# Mutating an antibody against ribosomal protein bL17

The surface this antibody covers is a largely polar patch of helix and loop, with several acidic side chains, on large ribosomal subunit protein bL17 from *Aliarcobacter butzleri*.

Target sequence: MRHKHGYRKLSRTSSHRKALLKNLAIAIIEREKIETTVPKAKELKRYIERLVTVARNADFNTHRQVFAALQSKEATKKLINEIAPKYEGRNGGYTSIVKTRIRKGDATPMAFISFI

Starting antibody Fv: VH: DVQLQESGPSLVKPSQTLSLTCSVTGDSISNFQLSWIRKFPGNRLEYMGYVNLDGNTVYNPSLKSRISITRDTSKNQYYLDLNSVTTEDTATYYCANRYLDYWGQGTLVTVSA VL: DIVLTQSPATLSVTPGNSVSLSCRASQSVGKVLHWYQQKSHESPRLLIKYASERASGIPSRFRGRGRGTRFRLSINSVETEDFGMYFCQQYDWLLTTFGGGTKLEIK

Predicted complex (target, then binder):
């Protein structure tokens, strides 16, 4: 009973996942189309589409929210000023995933993820 | 096909509040963000501010809290209030979407005693 | 704040000749620089978005170029309907600023 107190899973896995998603998000913002594994593409789709929704509805706090997520002035500026404006009047579905190949070494399915 | 049309008085006395309406047809304003812009005599354009999808606003600092942009989603209308006007507020006032793709026709407001 | 400086303030041209209008930004705006035309008694009309992309229905005689702080709008073989005011506009995160405008008039 006693030793279950104070135990918690460290957020290190969450921090690693957050850093991975941040780097993938910066990459797709910069290049607008990237290739990655299917699982990473699906996770990035959720993550980046949430950021586009925030950026579409900009107010004083939006810049800080997007910058806190991306930690990149250039990516934040491009998302808010160039990418999000294309989706005015659209709710969700800002990216597409298209399977490309299977990576031979480990048979991992690959995909392109791109802004529509 | 979204259309924007400004309406309101064409003459306002100094120290009063200038109040304008932007009426939207062809879509719900819940899907848009809207800007107000004015053009002074002498052809200078000034961006006044916008209202986002949640009704939150961003204003040009030069208007020093004299400005209020509001909306009524049930009437599909946006509103501009500019307090304590002077003759320097004489301009043609436009509403447009946030990204300035669509503009209303404009309405001239003269501030004169 | 980003200041856009347009030059010249007035440009006189004979129809059929070509012109170039300048817009300079006080800081880099990347390619987020747009051009508008406003004729007498009309609302502004979007001509060029993102420095070089013609808006829908804009004739090919209108061309934009530039990046960073220096931008140009070119009009090849000016037509009589092209006379009026031209504004550059940049889109910043929260607010938009306009250039002072260039009046294109018949020589």
């Amino acid at each position: 009973m006693r030793h279950k107190h104070g135990y918690r899973k460290l957020s290190r896995t969450s921090s690693h996942r957050k850093a991975l998603l941040k780097n993938l998000a910066i990459a797709i913002i910069e290049r607008e189309k990237i290739e990655t594994t299917v699982p990473k593409a699906k996770e990035l789709k959720r993550y980046i589409e949430r950021l586009v929704t925030v950026a579409r509805n900009a107010d004083f706090n939006t810049h800080r929210q997007v910058f806190a997520a991306l930690q990149s002035k250039e990516a934040t500026k491009k998302l808010i000023n160039e990418i999000a404006p294309k989706y005015e009047g659209r709710n969700g579905g800002y990216t597409s995933i298209v399977k490309t190949r299977i990576r031979k070494g480990d048979a991992t399915p690959m995909a392109f993820i791109s802004f529509i | 096909d979204v259309q924007l049309q400004e309406s309101g008085p064409s003459l306002v006395k100094p120290s009063q509040t200038l109040s304008l309406t932007c009426s939207v047809t062809g879509d719900s304003i819940s899907n848009f963000q809207l800007s107000w812009i004015r053009k002074f005599p002498g052809n200078r354009l000034e961006y006044m501010g916008y209202v986002n999808l949640d009704g939150n606003t961003v204003y040009n600092p030069s208007l020093k809290s004299r400005i209020s942009i509001t909306r009524d989603t049930s009437k599909n209308q946006y509103y501009l209030d500019l307090n304590s006007v002077t003759t320097e507020d004489t301009a043609t006032y436009y509403c447009a979407n946030r990204y300035l793709d669509y503009w209303g026709q404009g309405t001239l407001v003269t501030v004169s005693a | 704040d980003i200041v856009l400086t347009q030059s010249p303030a007035t440009l006189s041209v004979t129809p059929g000749n070509s012109v170039s209008l300048s817009c300079r930004a006080s800081q880099s705006v990347g390619k987020v620089l747009h051009w508008y035309q406003q004729k007498s008694h009309e609302s502004p009309r979007l001509l060029i978005k993102y420095a070089s992309e013609r808006a829908s229905g804009i004739p090919s005689r209108f061309r934009g170029r530039g990046r960073g702080t220096r931008f140009r709008l070119s009009i090849n073989s000016v037509e009589t309907e092209d006379f009026g005011m031209y504004f550059c506009q940049q889109y910043d995160w929260l607010l938009t600023t306009f250039g002072g405008g260039t009046k294109l008039e018949i020589k």

H: and L: mark the antibody's heavy and light chains, unprefixed residues belong to the target, and numbering is sequential along each chain. Every structure and every effect on binding here comes from calculation, not experiment.

The heavy chain initially covers R56 through D59, along with P85 and E88, while the light chain lies mainly over N81 and E82. Each mutant is compared with the baseline, the best design so far.

## H:Y99D

What does aspartate do at this CDR-H3 position? It is predicted to weaken binding sharply. H:Y99 packs against P85 and E88, whereas the mutant cannot be placed reliably. Losing the ring and bringing an acid near E88 are both plausible costs.

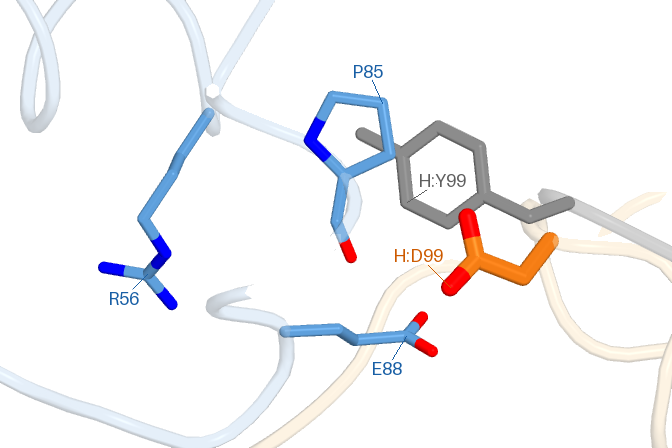
H:Y99D overlaid on the baseline pose near R56, P85 and E88, with the old side chain gray, the new one orange and target residues blue. Only one of the repeated predictions is pictured each time, with dashes for its possible hydrogen bonds; only those that persist from model to model count as bonds in the text.

## H:N56K/H:R98V

How does moving a positive charge from CDR-H3 to CDR-H2 fare? The calculation strongly disfavors it. H:N56 hydrogen-bonds to D59, and H:R98 only grazes R56, A58 and E88. Lysine might seem a natural partner for D59, but no dependable pose emerges, and the two mutations cannot be judged separately.

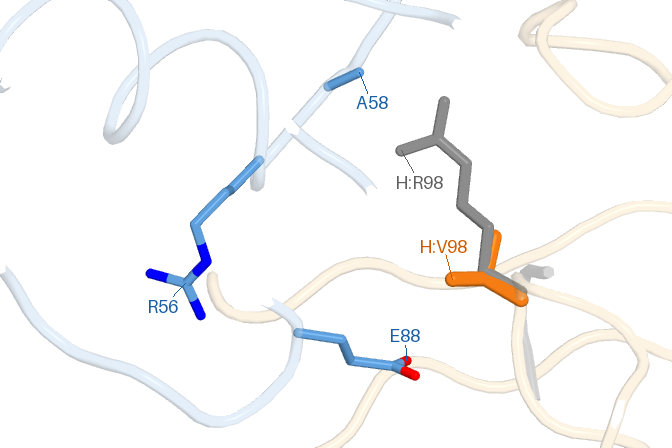
H:R98V overlaid on the baseline pose near R56, A58 and E88.

## H:Y50E/H:R98F

What follows from glutamate in CDR-H2 and phenylalanine in CDR-H3? Predicted binding is greatly reduced. The baseline's H:Y50 hydrogen-bonds to the A58 backbone, while the mutant's placement is uncertain. The pair makes the binder more negative against an acidic patch, which may be the problem.

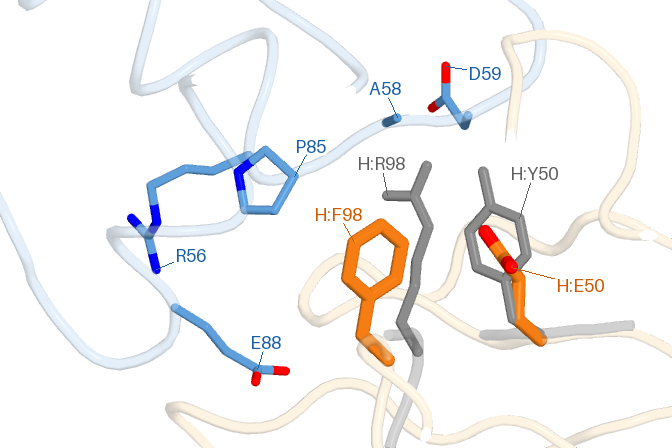
H:Y50E/H:R98F overlaid on the baseline pose near R56, A58, D59, P85 and E88.

## H:Q33N/H:D54N/H:V58M

What do these changes in CDR-H1 and CDR-H2 bring? The modelled interaction gets stronger, and this mutant becomes the baseline. H:Q33 hydrogen-bonds only to the R56 backbone; the shorter H:N33 also bonds to the A58 backbone and E88. H:N54 gives up the aspartate's bond to N57, and position H:58 shifts from D59 to F60.

Nearby, H:N31 and H:F32 engage G89, although L:W93 leaves T76 and K77. The richer network around H:N33 is an attractive explanation, but the three mutations share the result.

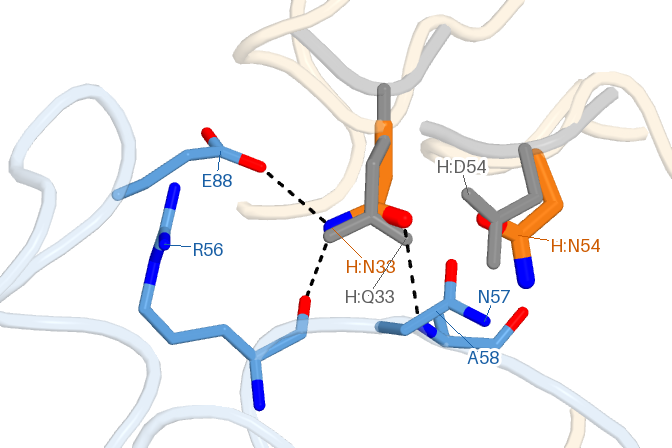
H:Q33N/H:D54N with R56, N57, A58 and E88.

## H:N33T/H:M58W/L:Y50V

How do threonine, tryptophan and valine suit these sites? The mutant ranks far worse. H:T33 loses the asparagine's hydrogen bonds, and H:W58 finds no lasting contact. In CDR-L2, L:Y50 bonds to the E82 backbone and packs on E82 and K86, whereas valine only brushes E82, probably for lack of reach.

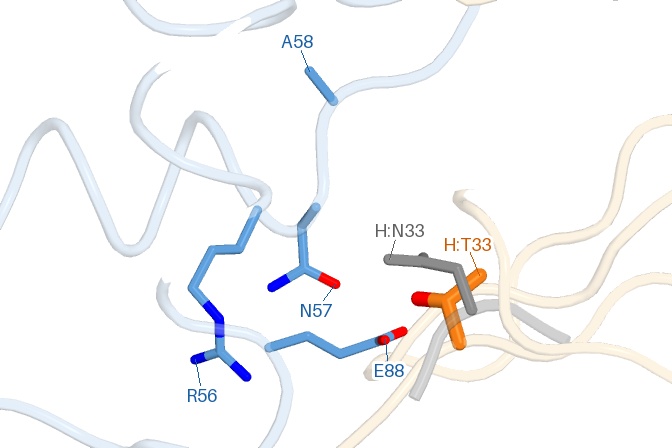
H:N33T with R56, N57, A58 and E88.

## L:Y50N/L:D92S/L:L94A

What happens when these light-chain side chains shrink? The calculation disfavors the change heavily and finds no trustworthy pose. The mutations remove the ring lying on E82, the aspartate that hydrogen-bonds to N81, and a leucine just touching F60. Their individual costs are unknown.

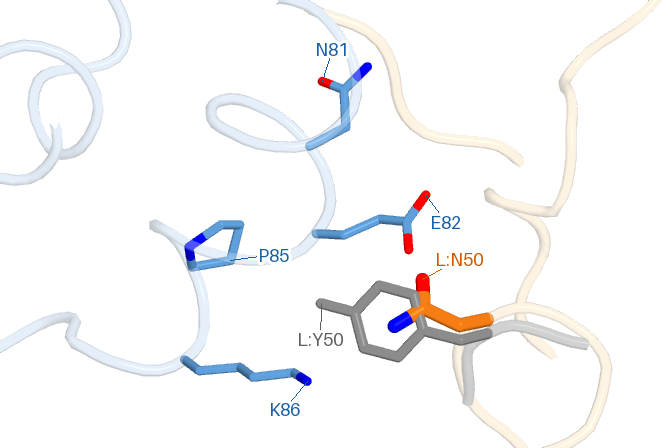
L:Y50N overlaid on the baseline pose near N81, E82, P85 and K86.

## H:N33F/H:L53E

Does it matter if H:33 turns aromatic and H:53 acidic? Together they are predicted to weaken binding greatly. Phenylalanine's ring cannot reproduce the amide's hydrogen bonds and only skims A58. H:L53 packs on R56 and N57, but glutamate holds neither, despite the arginine's opposite charge. The G89 contacts also disappear.

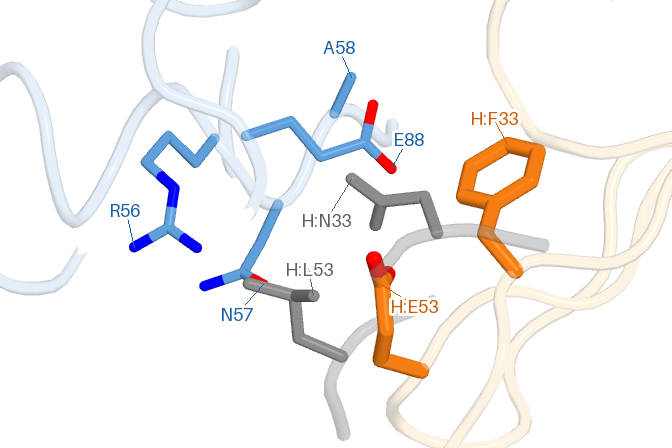
H:N33F/H:L53E with R56, N57, A58 and E88.

## H:N33R/H:N52D/L:L94K

What comes of introducing these charges? The modelled interaction gets much weaker, and the pose becomes unreliable. Like H:N33, H:N52 is well connected in the baseline, bonding to N57, D59 and the A58 backbone. Aspartate there lacks the amide's hydrogen-bond donor and may repel D59, though either accompanying mutation could also be responsible.

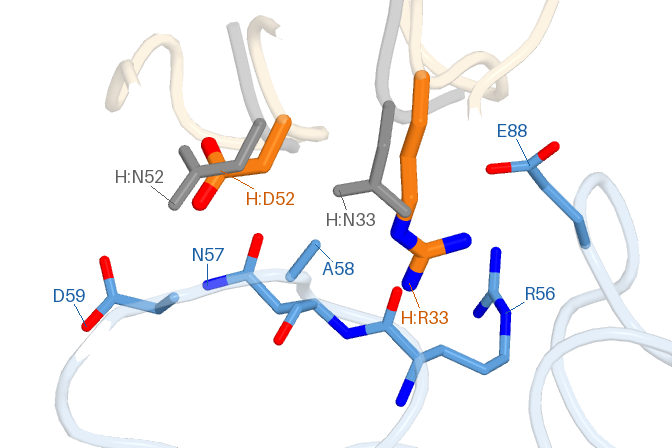
H:N33R/H:N52D overlaid on the baseline pose near R56, N57, A58, D59 and E88.

## H:N97K

How does lysine compare with asparagine in CDR-H3? Predicted binding is reduced. H:N97 hydrogen-bonds to E88, but lysine hardly meets it and forms no salt bridge. CDR-H1 also loses its hold on G89 and a bond to A58. A short amide's geometry seems to matter more here than complementary charge.

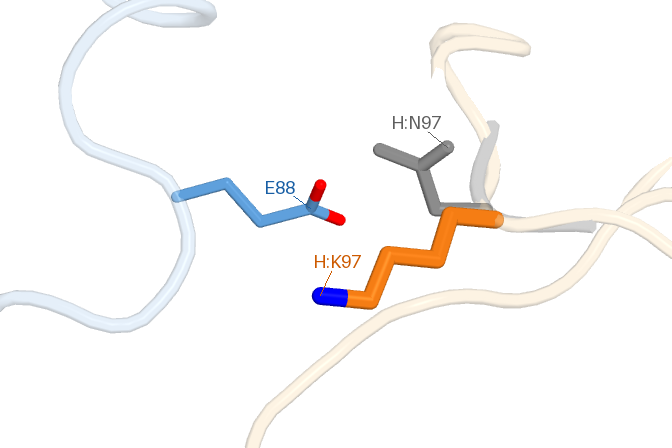
H:N97K with E88.

## H:N33V/H:L53P/H:Y99K

What if each heavy-chain CDR changes at once? This mutant ranks worse. H:K99 still packs on P85 and E88, but H:V33 makes none of the asparagine's hydrogen bonds. H:P53 keeps its packing on N57 while losing R56 and the backbone bond to N57, consistent with proline's lack of a backbone NH.

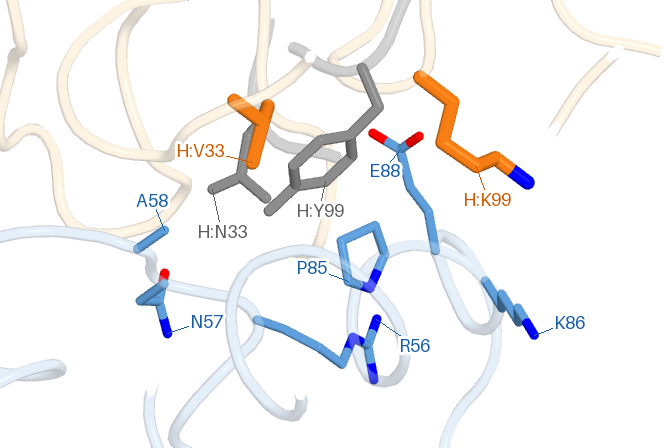
H:N33V/H:Y99K with R56, N57, A58, P85, K86 and E88.

## H:L53F/L:Y50H

How are phenylalanine and histidine received? The pair is strongly disfavored by the calculation. H:F53 retains only the packing on N57. L:H50 still covers E82 and K86 but drops the backbone bond. H:N33 also loses A58 and H:N31 its bond to G89, suggesting that the disturbance spreads into CDR-H1.

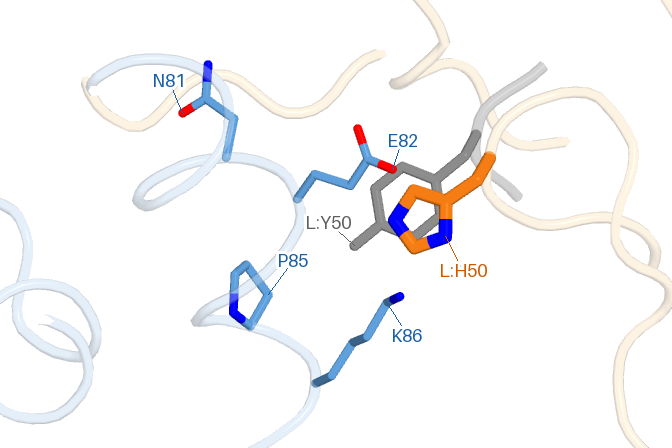
L:Y50H with N81, E82, P85 and K86.

## H:Y99N/L:Y50S

What is the effect of trading these tyrosines for small polar residues? Predicted binding is reduced. H:N99 gains hydrogen bonds to the P85 backbone and E88, but L:S50 scarcely reaches E82, and H:N33 loses a bond to E88. The new bonds apparently do not make up for the lost contacts.

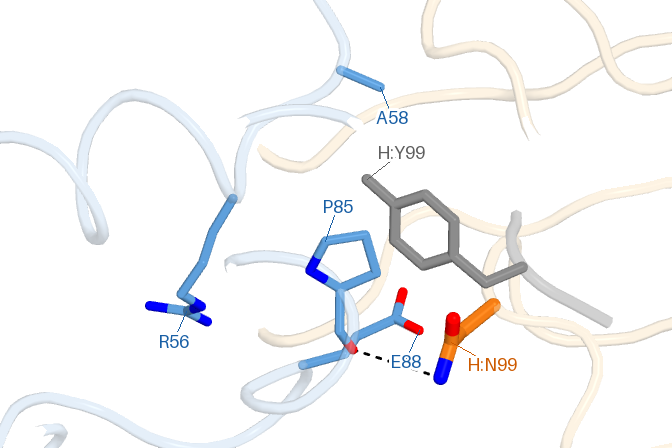
H:Y99N with R56, A58, P85 and E88.

## L:W93S

How does serine serve in place of this CDR-L3 tryptophan? It is predicted to strengthen binding and joins the baseline. L:W93 contributes only a backbone hydrogen bond to N81, and serine makes no persistent contact. However, L:D92 gains a salt bridge with K77, L:L94 packs on D59 and H:N31 on G89, while L:V32 leaves E82. Removing the bulky ring may let its neighbours settle more favorably.

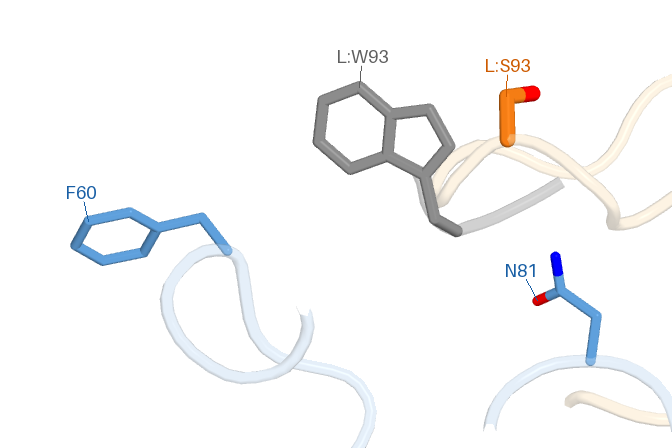
L:W93S with F60 and N81.

## H:N54R/L:Y91H

What do arginine in CDR-H2 and histidine in CDR-L3 contribute? The calculation favors the pair, and both enter the baseline. H:R54 packs on N57, which the asparagine only grazes. L:H91 keeps the tyrosine's packing on N81 and adds a hydrogen bond to its backbone, as a ring with polar nitrogens can. Either mutation, or both, could account for the gain.

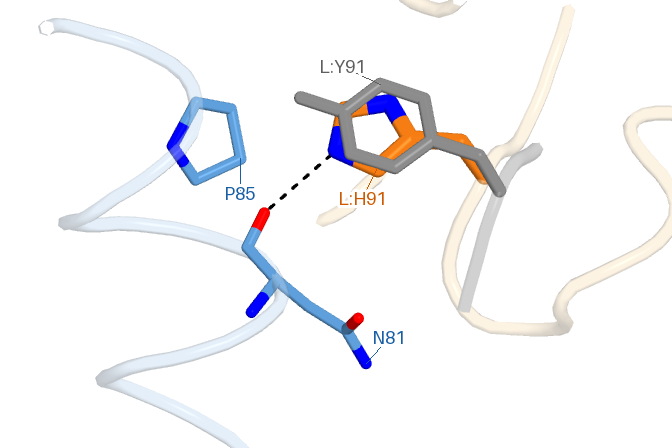
L:Y91H with N81 and P85.

## H:L53I/H:R54N/L:K31R

What do two conservative swaps and a return to asparagine produce? The modelled interaction gets weaker, so the baseline stays. H:I53 preserves the leucine's contacts, H:N54 packs on N57 and adds a backbone bond, and L:R31 brushes E82 where lysine has no regular partner. These contacts do not explain the decline.

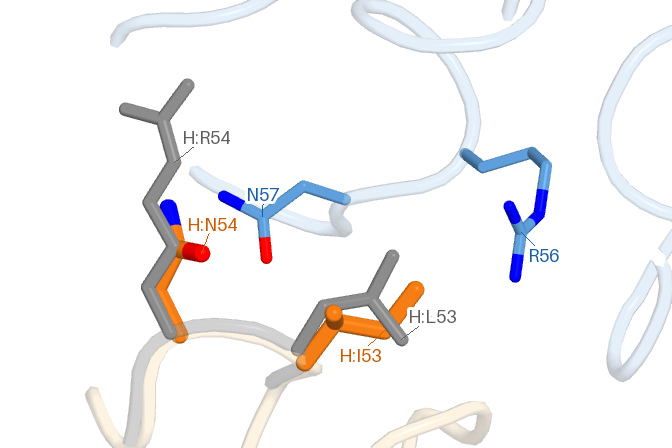
H:L53I/H:R54N with R56 and N57.

## The resulting design

The best design carries H:Q33N/H:D54R/H:V58M/L:Y91H/L:W93S. It ranks far better than the start, and its interface is predicted with confidence.

Final sequence: VH: DVQLQESGPSLVKPSQTLSLTCSVTGDSISNFNLSWIRKFPGNRLEYMGYVNLRGNTMYNPSLKSRISITRDTSKNQYYLDLNSVTTEDTATYYCANRYLDYWGQGTLVTVSA VL: DIVLTQSPATLSVTPGNSVSLSCRASQSVGKVLHWYQQKSHESPRLLIKYASERASGIPSRFRGRGRGTRFRLSINSVETEDFGMYFCQQHDSLLTTFGGGTKLEIK

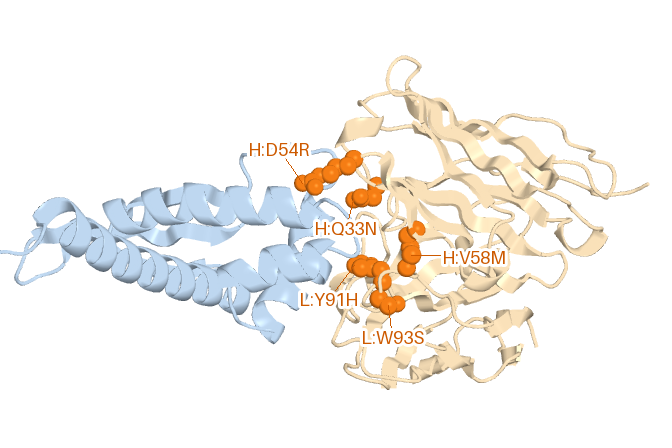
The final complex, with the target pale blue, the binder pale orange and side chains that differ from the start as orange spheres.

## What this target wants

Around R56, A58 and E88, the predictions favor short, neutral amides. H:N33 bridges those residues, H:N52 bonds to A58 and D59, and H:N97 bonds to E88. H:N31 and H:F32 extend the interface to G89. Every mutant replacing H:N33 ranks worse, although each carries other mutations too.

For packing, the calculation favors keeping H:Y99 over P85 and E88, L:Y50 over E82, H:Y50 against A58, and H:L53 against R56 and N57. Arginine at H:54 and histidine at L:91 are favored as a pair. A small residue at L:93 is favored over tryptophan, with L:D92 kept to engage K77 and N81.

The predictions argue against adding acids to the heavy-chain contact loops, shrinking the packing tyrosines, or placing lysine beside a target acid on the basis of charge alone.